Interviewer: Which surface of the target does the binder cover?

Designer: The target is a YlxR family protein from Ornithinimicrobium. The antibody Fv covers a mostly helical face, where nonpolar patches lie among glutamines and arginines. All structures and outcomes here come from computation rather than experiment.

Interviewer: The target's sequence is: MLLRVVARRDEATGRWILRPDERRRGAGRGAYVHPDPQCLQTAIARRAFGRALRLPAGSQTDASAVQERLEQQQE

The starting Fv is: VH: EVQLVQSGAEVKKPGESLKISCKASGYTSKFYYIGWVRQMPGKGLEWMGIIYTYYLNTRYSPSFQGQVTISADKSISTAYLQWSSLKASDTAMYYCARGNLTILAFDYWGQGTLVTVSS VL: DIQMTQSPSSLSASVGDRVTITCQASQDIGTFLNWYQQKPGKAPKLLIYDANVLHTGVPSRFSGSGSGTDFTLTISSLQPEDIATYYCQQNNYDTPSTFGQGTKVEIK

Co-folded model of the target and the binder:
């Protein structure tokens, strides 16, 4: 099952904060990732979230909340 | 707070084996990696390789592939760097450092382990 | 293997000076570029990751810029405690990571 991820811009830093959207209720475009640390790492390293979410070119993302969500499942 | 504590300094002879350790404590994340970095006397930093804590898979610099072994024991949060046969050219400071998946940088560093290999 | 070349190899500057250190990658690395500070006798410390993001607790006089192959670390007003050797590091997921050779910064 893919995890839906949505983004919100942090006005203070200009970075895009990625959040897991478990119930798929978040407005806007979503990106989808397997809930696995290797898949998350690959997505970050390949800038896949920015492309999937159609963020402005050169946008930086913060995936820390997505990683925290994955860590909660690996109990 | 996150701390990386390395094993103590070593004085060895060429041909001897050695295994040094890096223990992580103050854990705040389950998914991180430990890297090893060599610094020869008076020289810069050299990336040797990393081990990921979730699947224990490794990646090595081509310069160190086959020359050292990186391993870990998850039950005690400890990573290791190992030589089967030391050379005088292995004399250096060896740092371990932690990275996380989301920033892809070494955000915490151990104090270093000085390895001296001489006849 | 991606080679990282820093310039200059060393520099001396006065307290309050603006200091600029450059790092050039042999291939396009996007923004996967980190900066570290190593004071004499100490372990390195992360300053900047992802080319321009300050690590927690790093003074705002430090800044990073660049993408692709050319990157810059700037210290807007050099302080005595900034005496150190500075290293860039590329961390492109697809290739083994590499450090630049370092830039030694001293106070005149």

Numbering runs sequentially along each chain, with binder residues marked VH or VL and unmarked ones belonging to the target. How does the first step, VH T53P/VH N100L/VL I29V, affect complex formation?

Designer: It is predicted to be strongly disfavoured, with no reliable pose. None of the original residues steadily touches the target. The mutations may disturb loop shape, but their effects can't be separated.

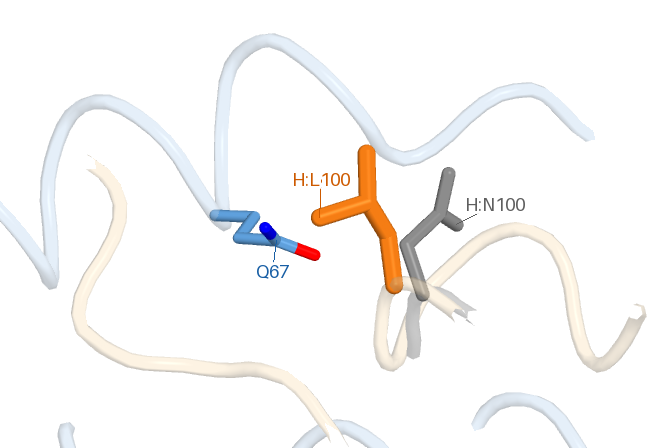
VH N100L near Gln67, with the old side chain gray, the new one orange and the target blue. Each close-up shows one of several predicted models, with close polar atoms joined by dashes; the text goes by what most predictions agree on, which may be fewer bonds.

Interviewer: Does VH Y54R/VL F32W/VL D94S improve binding?

Designer: No, it is a large predicted regression. Originally, VH Tyr54 rests on Pro37 and Gln38 and hydrogen-bonds to Gln41, VL Phe32 lies against Ala45 and Arg47, and VL Asp94 pairs with Arg46. The variant can't be placed confidently, so no single cause emerges.

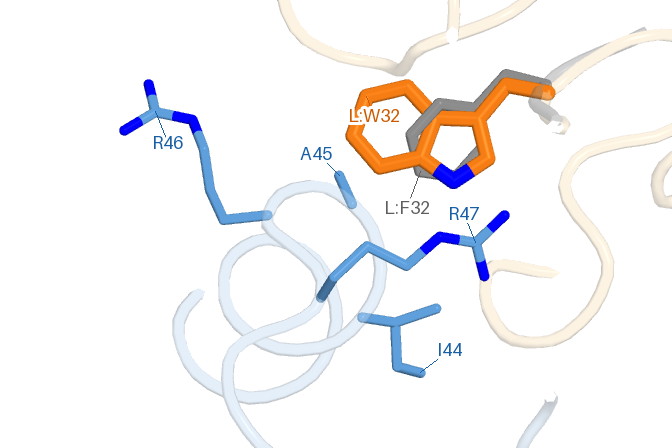
VL F32W laid onto the earlier pose, with Ile44, Ala45, Arg46 and Arg47.

Interviewer: What does VL D94L alone do to affinity?

Designer: It sharply reduces predicted affinity, and the pose becomes uncertain. Leucine can't form the salt bridge to Arg46, which may matter in this particular background.

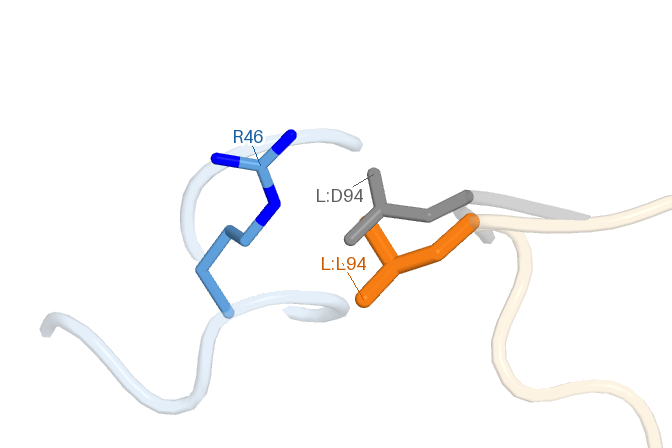
VL D94L laid onto the earlier pose, beside Arg46.

Interviewer: How does complex formation fare with VL T31W/F32D/V53Y?

Designer: It is predicted to be heavily disfavoured. The mutations replace VL Thr31, which hydrogen-bonds to Arg47, the VL Phe32 ring, and VL Val53, which sits against Arg15. Without a trustworthy pose, I can't apportion the damage.

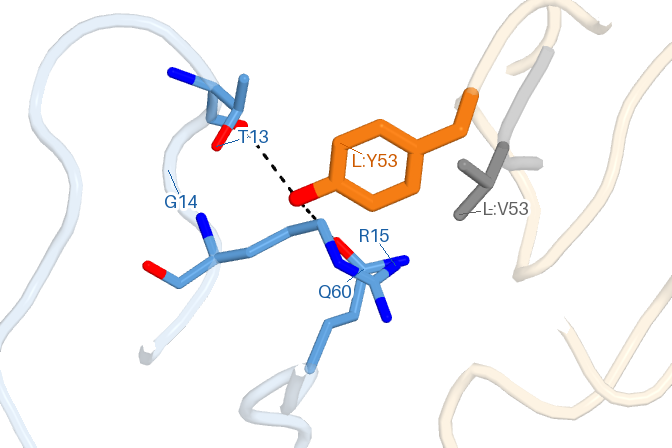
VL V53Y with Thr13, Gly14, Arg15 and Gln60.

Interviewer: Is VL Y93D an improvement?

Designer: No, a predicted regression. The tyrosine lies against Gln41 and Ala45. Aspartate still touches Ala45, hydrogen-bonds to Gln41 and forms a salt bridge with Arg46, while VH Tyr54 loses its bond to Gln41. The new polar contacts apparently don't replace a broad ring.

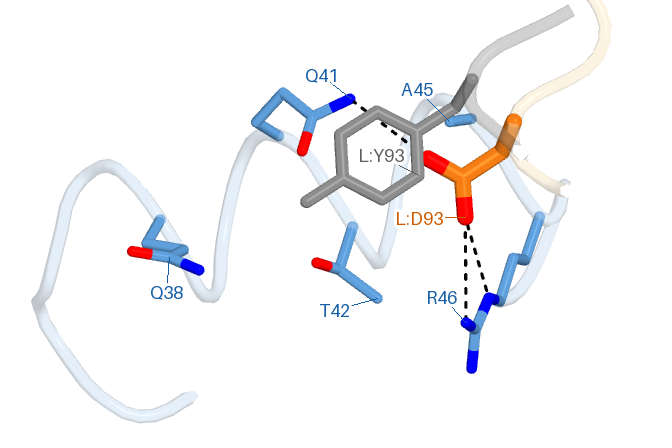
VL Y93D among Gln38, Gln41, Thr42, Ala45 and Arg46.

Interviewer: What happens to affinity with VH K30N?

Designer: Predicted affinity falls. Lysine lies along Glu71, with hydrogen bonds involving the backbone, whereas asparagine makes no lasting contact. Despite gains elsewhere, VH Phe31, Tyr54 and Tyr55 also lose hydrogen bonds, suggesting that lysine helps seat these loops.

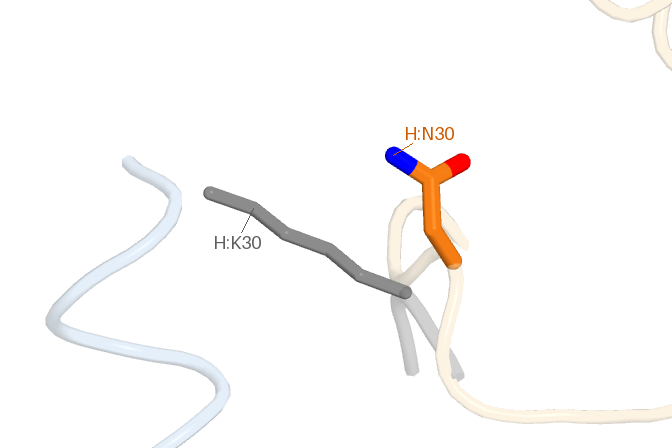
VH K30N, with the old binder laid onto the new pose and no target residue near enough to draw.

Interviewer: What is the effect of VH L101I on complex formation?

Designer: It is predicted to be favoured, and this becomes the running best. Isoleucine keeps leucine's contacts with Pro37 and Gln41 and also reaches Gln67. Branching nearer the backbone probably fits this space between helices better.

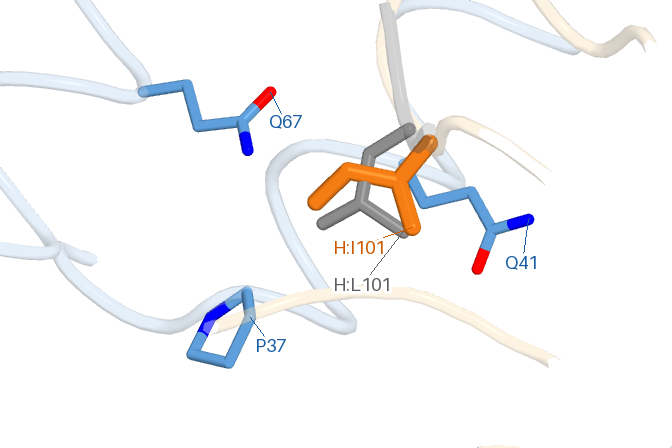
VH L101I with Pro37, Gln41 and Gln67.

Interviewer: Does adding VH T102V improve binding?

Designer: No, predicted binding is about the same, so it isn't kept. Threonine and valine are similar in shape, and both nestle against Ile44, Ala63 and Gln67.

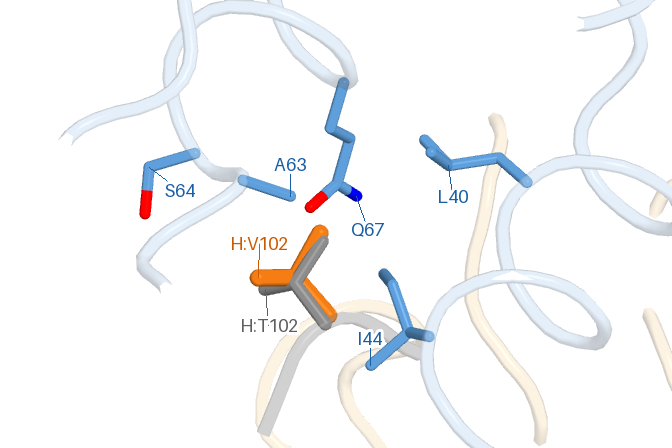
VH T102V with Leu40, Ile44, Ala63 and Gln67.

Interviewer: And what does VL F32Q do to affinity?

Designer: It leaves predicted affinity roughly unchanged, so phenylalanine stays. Glutamine trades the ring's packing on Ala45 and Arg47 for a hydrogen bond to the Ala45 backbone, seemingly an even exchange.

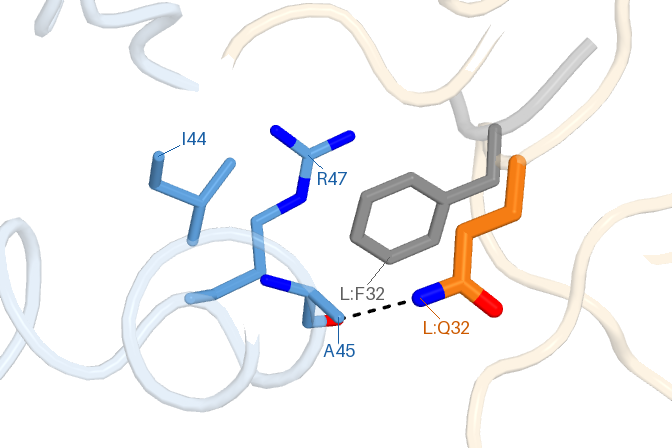
VL F32Q beside Ile44, Ala45 and Arg47.

Interviewer: How does VH S29T affect complex formation?

Designer: It is predicted to make little difference, and serine stays. Serine hydrogen-bonds to Gln67 and Glu71, while threonine only grazes them, so those bonds seem to contribute little.

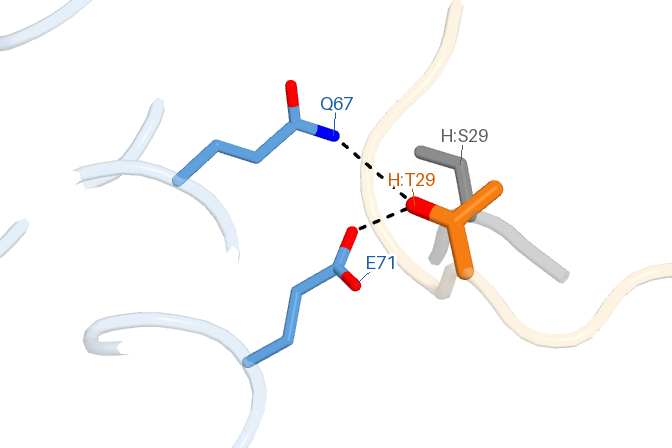
VH S29T near Gln67 and Glu71.

Interviewer: Is VL V53H better for binding?

Designer: It is neither better nor worse in the prediction, so valine stays. Histidine keeps the packing against Arg15 and adds a hydrogen bond. VL Asp50 and Asn52 also engage Arg15, while VH Tyr54 loses its Gln41 bond. Extra polar contacts needn't bring a net gain.

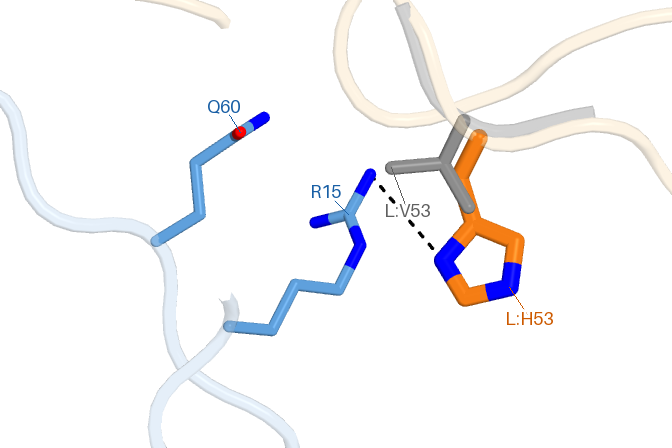
VL V53H with Arg15 and Gln60.

Interviewer: What does VH Y54L do to affinity?

Designer: It lowers predicted affinity. Leucine keeps the Pro37 contact but loses Gln38 and the bond to Gln41. VH Tyr52 picks up a bond to Gln41, but VH Tyr55 stops resting on Asp36. The larger ring probably supports this patch better.

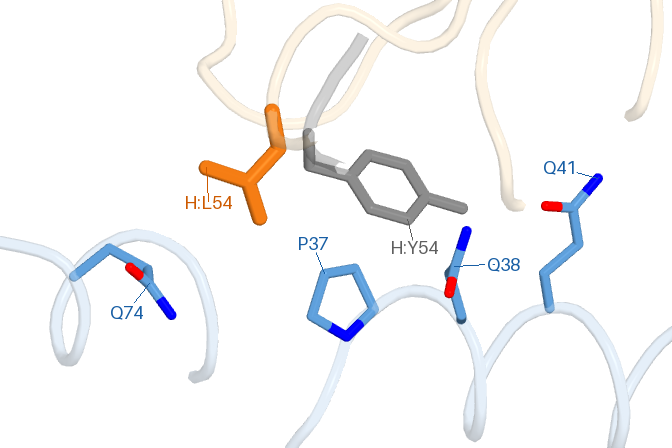
VH Y54L with Pro37, Gln38, Gln41 and Gln74.

Interviewer: How does complex formation respond to VL G30Y?

Designer: It is predicted to be favoured, giving a new running best. Glycine makes no steady contact, but tyrosine lies against Arg47, and aromatic rings suit arginine's flat, charged end. VL Thr31 also gains packing on Gln60, VL Asp94 packing on Arg46, and VL Asp50 a salt bridge to Arg15. VH Tyr54 loses its Gln41 bond, which therefore looks dispensable.

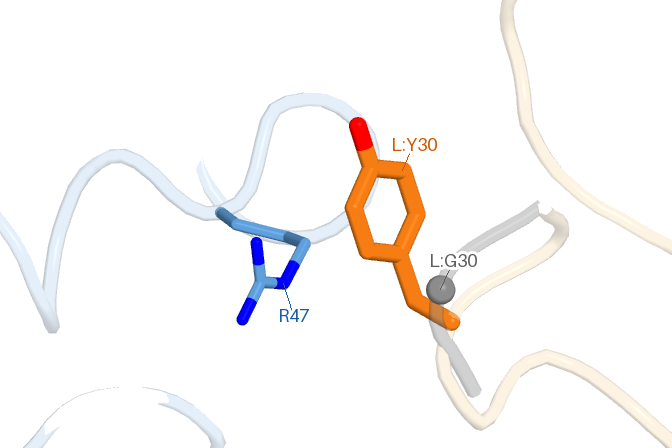
VL G30Y beside Arg47.

Interviewer: Does VH T102V improve binding in this background?

Designer: No, the prediction is about level, and threonine stays. Here it also touches Leu40 and hydrogen-bonds to Gln67. Valine gives up both but still packs against Ile44, Ala63 and Gln67, so shape seems to count more than the hydroxyl.

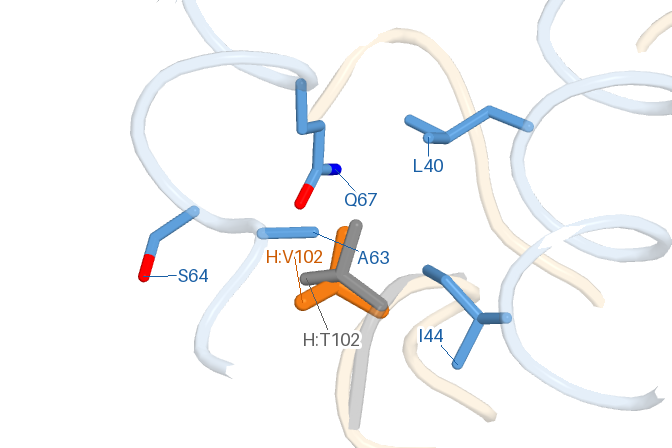
VH T102V with Leu40, Ile44, Ala63 and Gln67.

Interviewer: What becomes of affinity with VH Y52F/VL F32D/VL N52S?

Designer: Predicted affinity drops steeply. VH Phe52 still touches Gln41, and VL Ser52 still bonds to Gln60. VL Asp32 swaps ring packing for a salt bridge to Arg47, while VL Asp50 turns to Arg47, losing its Arg15 salt bridge and a Gln60 bond. Crowding acids around Arg47 may be costly, but no mutation is isolated.

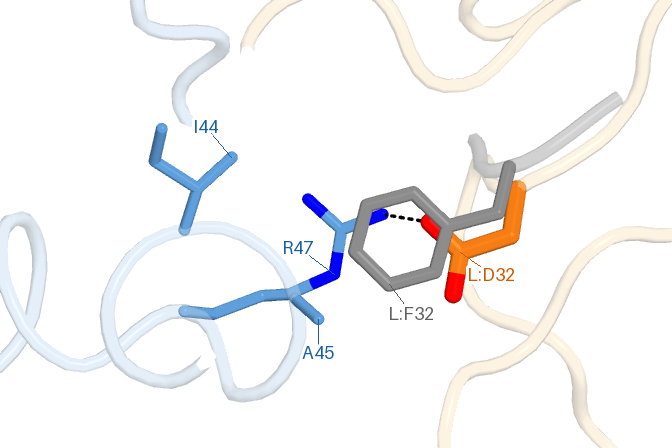
VL F32D with Ile44, Ala45 and Arg47.

Interviewer: What about complex formation with VH T102V/VL D94L/VL T95K?

Designer: It is predicted to be favoured, and all three join the running best. VH Val102 keeps threonine's packing without the Gln67 bond. VL Leu94 gives up the salt bridge but lies against Ala45 and Arg46, and VL Lys95, like the threonine before it, has no steady contact. VL Asn92 gains Ala45, while VH Leu104 leaves Gln41.

VL D94L alone fares very badly in the starting design, so its effect apparently depends on its surroundings. No one mutation can take the credit.

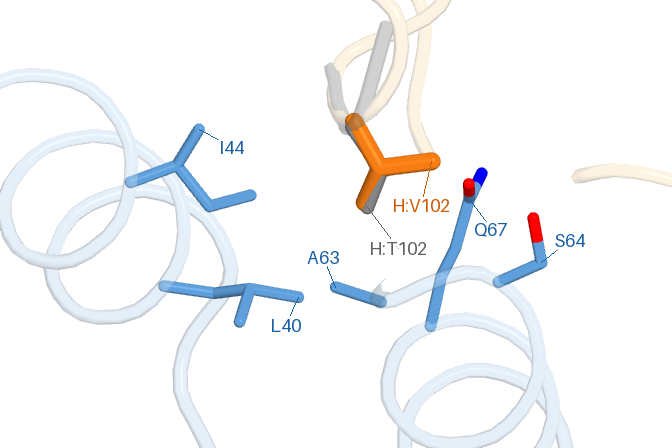
VH T102V with Leu40, Ile44, Ala63 and Gln67.

Interviewer: Is VL V53L an improvement?

Designer: No, a predicted regression, so valine stays. Leucine keeps the Arg15 contact and adds Gln60, and those contacts don't explain the decline.

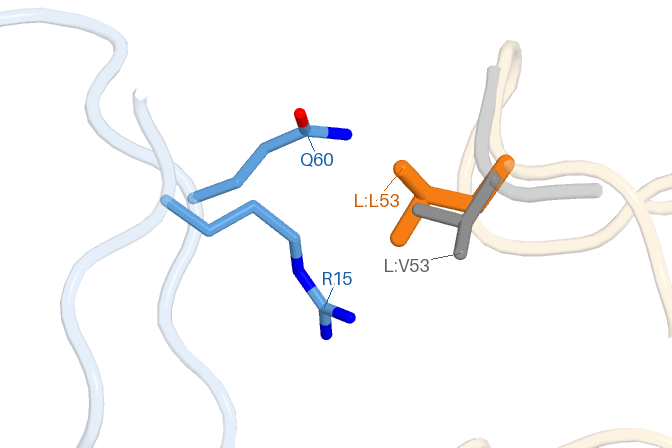
VL V53L with Arg15 and Gln60.

Interviewer: Which design is best overall?

Designer: The one carrying VH L101I/T102V and VL G30Y/D94L/T95K, which has a confidently modelled interface and is predicted to bind far better than the start. Its sequence is: VH: EVQLVQSGAEVKKPGESLKISCKASGYTSKFYYIGWVRQMPGKGLEWMGIIYTYYLNTRYSPSFQGQVTISADKSISTAYLQWSSLKASDTAMYYCARGNIVILAFDYWGQGTLVTVSS VL: DIQMTQSPSSLSASVGDRVTITCQASQDIYTFLNWYQQKPGKAPKLLIYDANVLHTGVPSRFSGSGSGTDFTLTISSLQPEDIATYYCQQNNYLKPSTFGQGTKVEIK

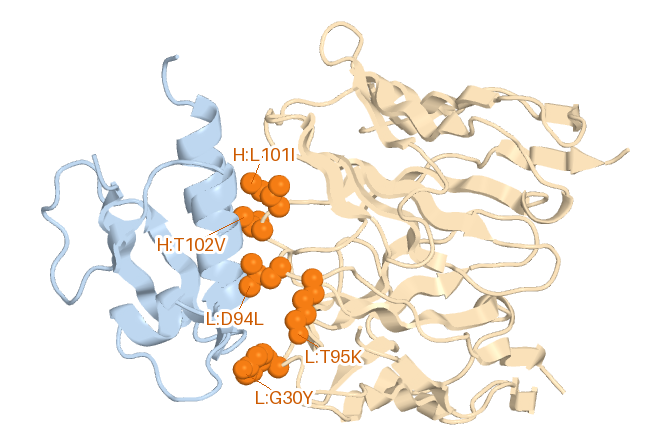
The final complex, with the target pale blue, the binder pale orange and side chains that differ from the start as orange spheres.

Interviewer: So what does this target want from a binder?

Designer: The predictions favour close packing on its helices. That means isoleucine at VH 101 against Pro37, Gln41 and Gln67, and valine or threonine at VH 102 against Ile44 and Ala63. They favour tyrosines at VH 54 over Pro37, VL 93 by Gln41 and VL 30 against Arg47, with lysine at VH 30 along Glu71. VH Phe31 covers Pro37 and Leu70, and VL Asp50 and Asn52 bond to Gln60, though none is tested alone.

VL 32 accepts phenylalanine or glutamine, and VL 53 valine or histidine, but leucine there is disfavoured. Leucine at VL 94 is favoured only alongside the other retained mutations. Avoid shrinking the tyrosines at VH 54 and VL 93, and avoid trading rings for acids just because arginines are near: those variants gain salt bridges yet are predicted to bind worse.